Target, a pyridoxamine 5'-phosphate oxidase N-terminal domain-containing protein from the Terrabacteria group: MVAIDTSTDFGKRLLERLHDEEIVWLVTVNRHGVPQPSPVWFHWEQDEVLIFSQPNAPKVRNIATNPAVALHLNSSPHGDDIAILTGTAEVADDAPKVDQVDAFVRKYERGLRSLGMAPEEMAASYSATIRVTIEHVRGW

Starting binder, a nanobody (VHH): QVQLVESGGGLVQAGGSLRLSCAASGSGFDPLAEGWYRQAPGKQRELVAAIILMLRIEYADSVKGRFTLSRDNAKNTVYLQMNSLKPEDTAVYYCNVVGDGNYWGQGTQVTVSS

Computed backbone of the complex, before any changes:
């Protein structure tokens, strides 16, 4: 578990980006040892990232056999705004579901409307909650 | 592997409606994009409608307001409701899913008579 250092410009901006940006890239490793990047919706809170997934998705199977993961945000086109987080993932049965995380529902309200999906419907379909405990942060 | 099964094409008079269905099956389903393309004779395949990254639905300008893309998550099925059909909508319609690979349906003919 690692705290983001808000005394630096990087750390201040990273917290803003984790709250505001809609997509993070989750990298899992499949059973053949091949990295599998996926863009996902996410909720950041207290050095953890929550990702809501369908239970049968490849990323869920991957973390069951190898919990080491990376998360990264998009850089600028010129390689600025680098943010990389690494840590350990688990499917957490004790974690809140989508419709129990008000901040997540507010963040993705437009996306849910575009998909025609109520928060309760997303909670039923995306019922596997992946919890990523962040261990290291790097970037520029 | 994802397999796509399309249905719902056919012949319809101008002003009519059709509903295309694309059911996805196979190992794991985690799409980045899913939707429909169409190809008329002698033309390039063009996007009709797609759900992008669970963020938005994108429509071709020529179909906005007439076509509606939707998804049944429980059935892993994407629907294209096509209303107010015009002869220029005549084409083969292809279901497309981008996930761990790029998957296409076999295509279904939609013919709109004047």
């Amino acid at each position: 578990m690692v705290a983001i250092d808000t005394s630096t410009d990087f750390g201040k901006r990273l917290l803003e980006r984790l709250h505001d940006e809609e997509i993070v890239w989750l990298v899992t490793v499949n059973r053949h040892g091949v990295p599998q990047p996926s863009p996902v919706w996410f909720h950041w809170e207290q050095d953890e990232v929550l990702i809501f997934s369908q239970p049968n998705a490849p990323k869920v199977r991957n973390i069951a056999t190898n919990p080491a993961v990376a998360l990264h945000l998009n850089s600028s086109p010129h390689g600025d705004d680098i943010a990389i987080l690494t840590g350990t993932a688990e499917v957490a049965d004790d974690a809140p579901k989508v419709d129990q995380v008000d901040a997540f529902v507010r963040k993705y309200e437009r996306g849910l409307r575009s998909l025609g999906m109520a928060p309760e419907e997303m909670a039923a379909s995306y019922s596997a909650t992946i919890r990523v405990t962040i261990e290291h942060v790097r970037g520029w | 592997q994802v397999q796509l099964v399309e249905s719902g094409g056919g012949l319809v008079q101008a002003g009519g409606s059709l509903r295309l269905s694309c059911a996805a099956s196979g190992s794991g389903f985690d799409p980045l994009a899913e939707g429909w393309y169409r190809q008329a004779p002698g033309k390039q395949r063009e996007l009709v409608a797609a759900i992008i990254l669970m963020l938005r639905i994108e429509y071709a300008d020529s179909v906005k307001g007439r076509f509606t893309l939707s998804r049944d998550n429980a059935k892993n099925t994407v629907y294209l409701q096509m209303n107010s059909l015009k002869p220029e909508d005549t084409a083969v319609y292809y279901c497309n899913v981008v996930g761990d690979g790029n998957y296409w349906g076999q295509g279904t003919q939609v013919t709109v008579s004047s």

The site spans a target strand (Q36 to V40), loop residues including E22, I23, W41, M117 and Y126, and helices bearing P58, K59, R61, Y108, S114 and L115. In the starting binder's CDR1, D30 forms a salt bridge with target K59 and L32 rests on target P39. In CDR2, L53, M54 and L55 meet target P39, L115/Y126 and W41, respectively. Numbering is sequential along each chain and follows no antibody scheme. All structures and effects described here are computed, not measured.

The first mutant is G28E/F29Y/L55M/D100F. Beforehand, binder G28 and F29 only graze the area around target P58, L55 lies on target W41, and D100 in CDR3 has no stable partner. The mutant is predicted to bind far more tightly than the starting design and becomes the running best. M55 adds target E22 and I23, F100 settles on target Q36 and P58, and E28 and Y29 stay peripheral. Hydrogen bonds appear from the backbones of binder S27 and L53 to target R61 and W41, and from framework N76 to target Q54. No single substitution can be given the credit.

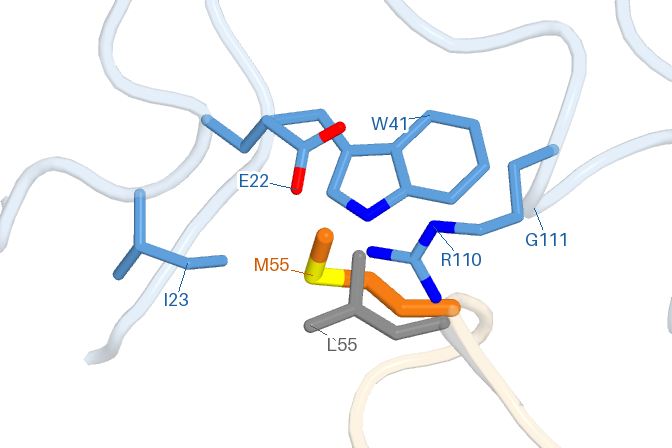
L55M beside target E22, I23 and W41, with the old side chain gray, the new one orange and target residues blue. These views use one predicted model apiece and draw its polar contacts as dashes; only those that persist from model to model count as bonds in the text.

F100R replaces the ring that lies on target Q36 and P58. Modeling suggests that the binder loses much of its affinity. No reliable pose emerges, so the cause is uncertain, but a positive charge may be unwelcome near target K59 and R61, which adjoin P58.

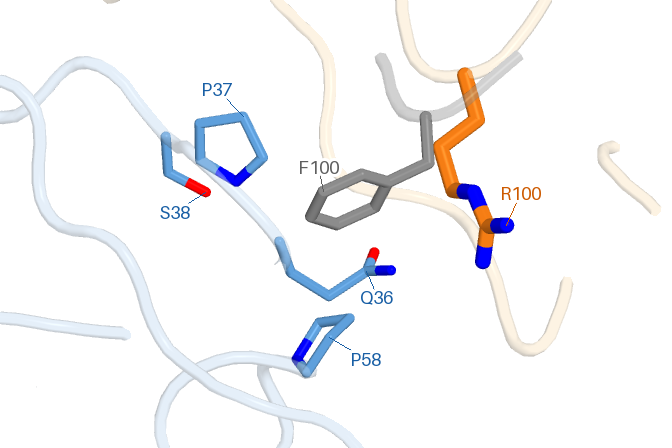
F100R with target Q36, P37, S38 and P58.

S27T/Y29R/M54V/F100Y alters all three CDRs. Binder S27 bonds to target R61, Y29 skims target Q54 and P58, M54 contacts target W41, L115 and Y126, and F100 covers target Q36 and P58. Carrying these substitutions, the binder is predicted to interact far more weakly than the running best. The model cannot place it with confidence, and their effects cannot be separated.

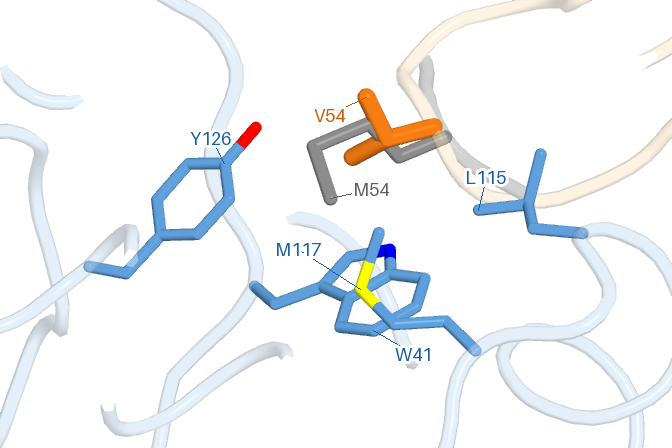
M54V with target W41, L115, M117 and Y126.

S27W puts a large aromatic side chain on the residue whose backbone bonds to target R61. It leaves the predicted hold on the target looser. W27 keeps that bond and lies against target R31 and R61, but the backbone bond from binder L53 to target W41 disappears. Added contact at the edge may come at the cost of CDR2's fit.

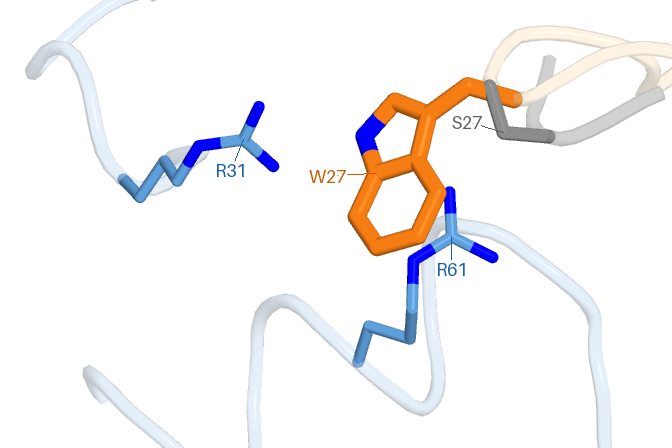
S27W with target R31 and R61.

M54H changes the CDR2 residue that sits among target W41, L115 and Y126. The mutant's modeled grip is looser than before. H54 touches target I23 instead, and binder I57 loses target L115. A rigid, polar ring probably suits this hydrophobic cluster less well than flexible methionine does.

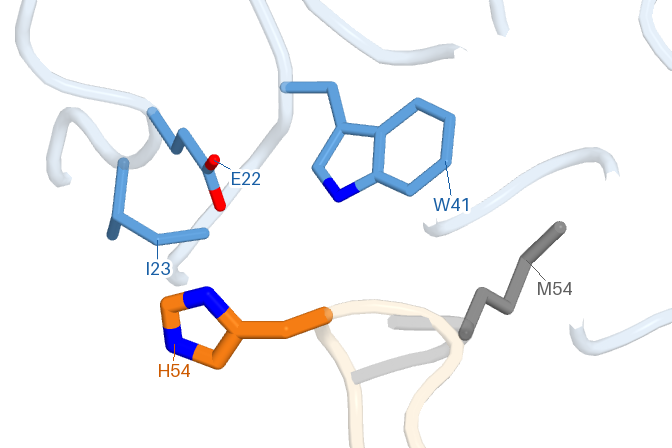
M54H with target E22, I23 and W41, the old binder laid onto the new pose.

M55L restores the starting residue where methionine contacts target E22, I23 and W41. Against the running best, this mutant wins on predicted affinity and is carried forward. L55 keeps those partners and adds target Y108, so branched leucine seems to fill the space better. The first mutant's gain therefore probably came from its other substitutions.

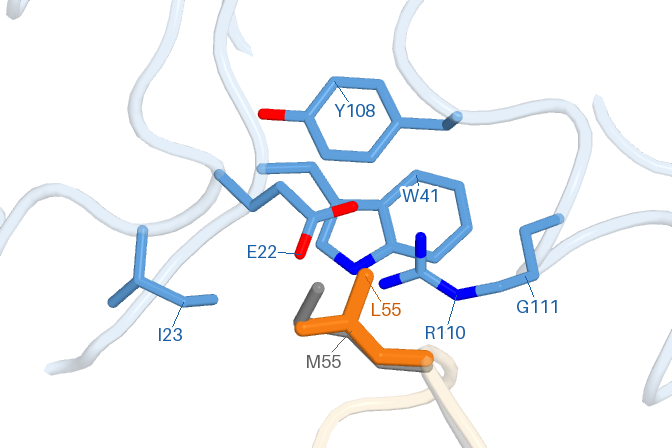
M55L with target E22, I23, W41 and Y108.

L32F enlarges the CDR1 side chain resting on target P39. The complex is predicted to be tighter, and this mutant becomes the running best. F32 still lies on P39, while binder D30 gains contact with target A57 and framework N73 loses a backbone hydrogen bond to target Q54. Aromatic rings stack well against proline, which may explain the gain.

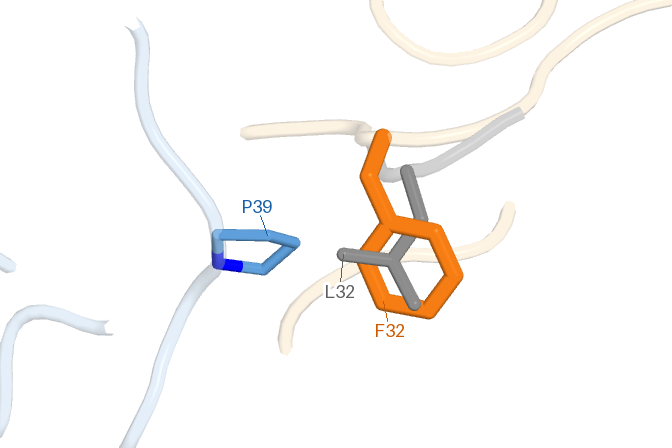
L32F with target P39.

L55V shortens the side chain touching target E22, I23, W41 and Y108. Modeling indicates a large loss of affinity. Of these partners V55 keeps only W41, although it picks up target G111 and a backbone hydrogen bond to target S114. Valine appears too short to span the space that leucine and methionine occupy.

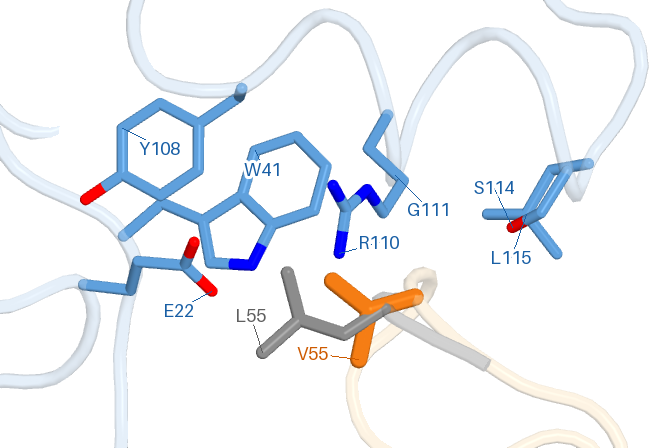
L55V with target E22, W41, Y108, G111 and S114.

F32L/L53F/M54L/I57G combines a CDR1 reversion with changes in CDR2. Binder F32 touches target P39, and L53 touches target I23 and P39 while its backbone bonds to target W41. Binder M54 meets target W41, L115, M117 and Y126, and I57 meets target L115. Carrying this set, the binder forms a far weaker predicted interaction. F53 adds target V40 but lacks the backbone bond, L54 misses target M117 and Y126, and G57 has no lasting contact. Binder D30, I51 and L55 also lose target A57, L115 and E22, respectively, so the damage is probably shared.

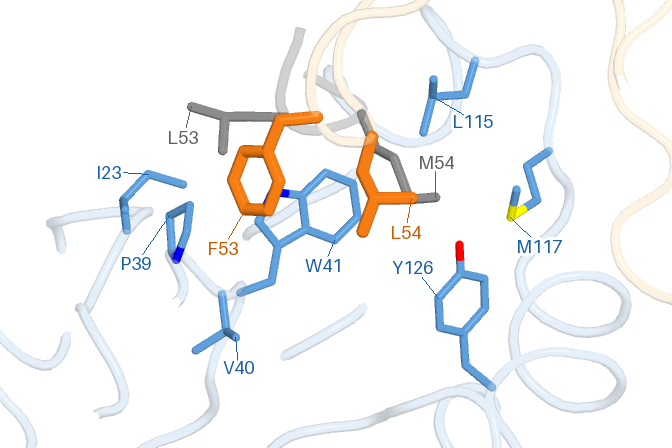
M54L and L53F with target I23, P39, W41, L115, M117 and Y126.

E28Y/L53M/L55A/I57L changes binder E28, which brushes target P58, and the CDR2 residues on target I23/P39 (L53), E22/I23/W41/Y108 (L55) and L115 (I57). It leaves the computed hold far looser. Y28 and L57 keep their predecessors' contacts, and M53 adds target V40 but lacks the backbone bond to target W41. Binder M54 loses target W41 and L115, and N73 loses a hydrogen bond to target E121. A55 makes the same contacts as V55 did, making the short side chain a plausible, though unisolated, cause.

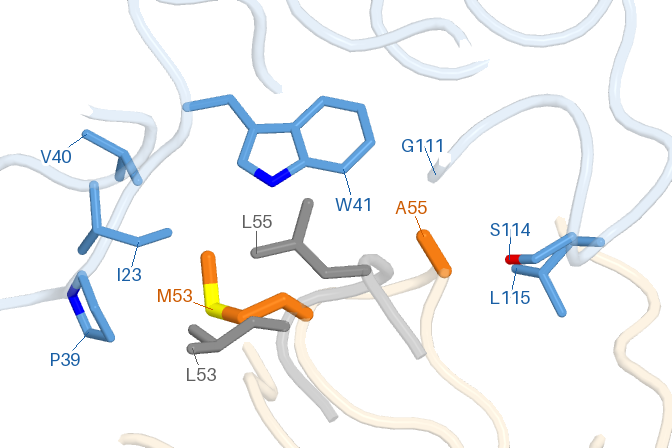
L55A and L53M with target I23, P39, V40, W41, G111 and S114.

M54I places a branched hydrophobic residue where methionine meets target W41, L115, M117 and Y126. The predicted grip is looser than before. I54 retains W41 and L115 but, like L54, misses M117 and Y126. Hydrophobicity alone seems insufficient without methionine's reach.

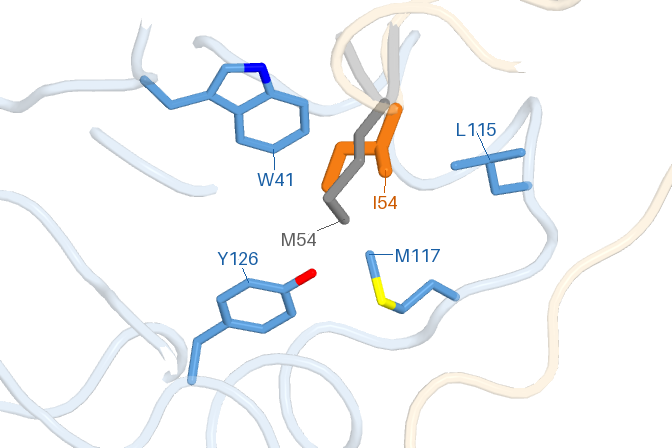
M54I with target W41, L115, M117 and Y126.

L53G removes the side chain lying on target I23 and P39, at the residue whose backbone bonds to target W41. Against the running best, the mutant loses heavily on predicted affinity. No dependable pose is found, but glycine would be expected both to give up that packing and to make the loop more flexible.

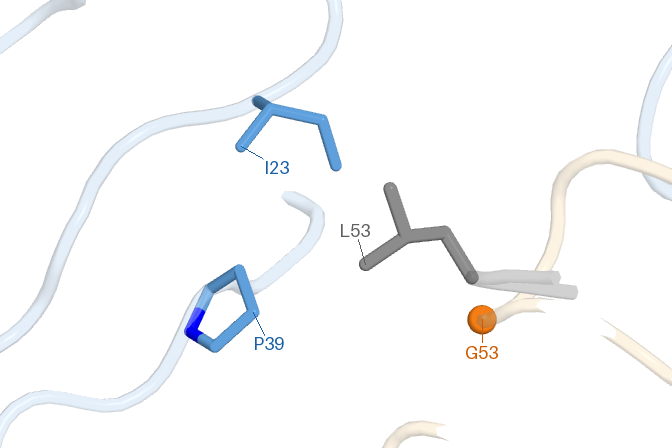
L53G with target I23 and P39.

M54K introduces a long, charged side chain among target W41, L115, M117 and Y126. The complex is predicted to be far less tight than with the running best. K54 still reaches all but M117, while binder N73 loses its hydrogen bond to target E121. Length is apparently insufficient too, probably because burying a charge in this cluster is costly.

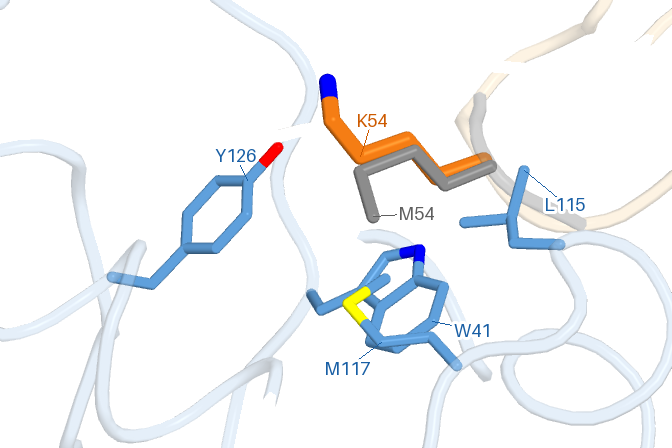
M54K with target W41, L115, M117 and Y126.

L53F, now on its own, replaces the leucine on target I23 and P39 with a ring. Modeling suggests that affinity falls sharply. F53 only skims target W41, L115 and Y126, and the backbone bond is gone. Binder M54 leaves target L115 and Y126 for I23, P39 and V40, and binder I51 also loses target L115. The two neighbors roughly trade places, suggesting that the ring fits poorly where leucine sat.

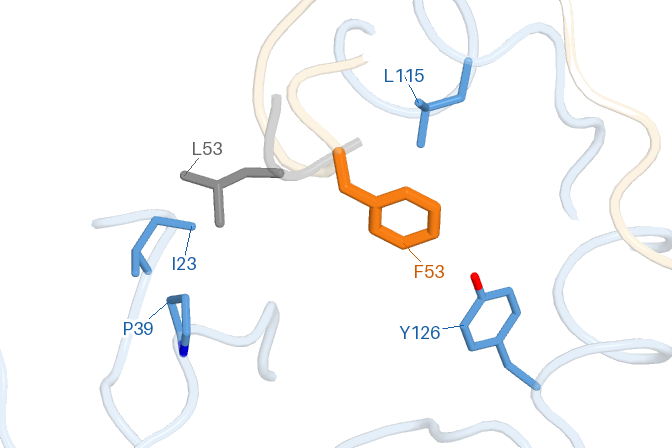
L53F with target I23, P39, L115 and Y126.

L53M/F100Q changes that same leucine along with the CDR3 ring on target Q36, S38 and P58. Carrying both, the binder forms a stronger predicted interaction, and the pair is kept. M53 retains target I23, P39 and the backbone bond to W41, and adds V40, whereas Q100 touches only target P58. Methionine's flexible reach may help, but neither substitution is tested alone.

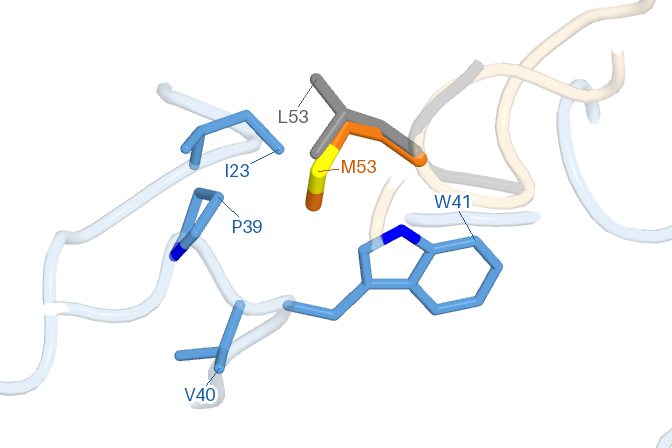
L53M with target I23, P39, V40 and W41.

This last mutant is the best overall. It differs from the start by G28E/F29Y/L32F/L53M/D100Q, has a confidently modeled interface and is predicted to bind far more tightly.

Final binder: QVQLVESGGGLVQAGGSLRLSCAASGSEYDPFAEGWYRQAPGKQRELVAAIIMMLRIEYADSVKGRFTLSRDNAKNTVYLQMNSLKPEDTAVYYCNVVGQGNYWGQGTQVTVSS

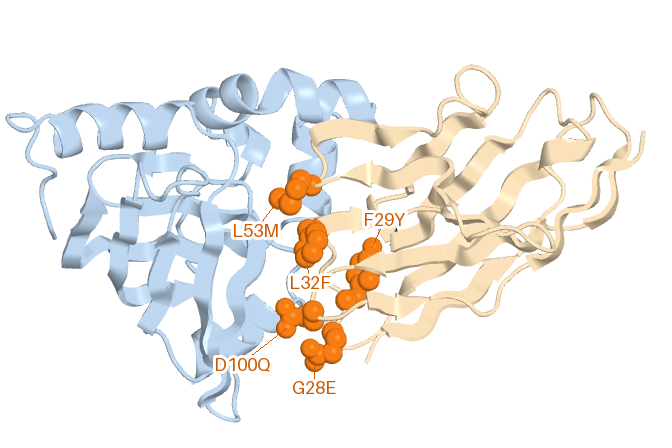
The final complex, with the target pale blue, the binder pale orange and side chains that differ from the start as orange spheres.

For this target, the predictions favor a hydrophobic CDR2 with closely matched side-chain shapes. Binder position 53 suits methionine or leucine against target I23 and P39, with its backbone bonded to target W41; glycine and phenylalanine fare badly. Position 54 favors methionine among target W41, L115 and M117 over branched, polar or charged replacements. Position 55 prefers leucine, which reaches target Y108, to methionine, and shorter residues are best avoided. Binder I51 and I57 complete the packing on target L115.

Outside CDR2, the predictions favor phenylalanine at binder position 32 against target P39, and serine over tryptophan at 27. Position 100 accommodates neutral phenylalanine or glutamine near target P58, but arginine is disfavored. In the final model, binder E28 and D30 form salt bridges with target R61 and K59, and framework N73 and N76 hydrogen-bond to target E121 and Q54, although the individual contributions of these polar contacts remain untested.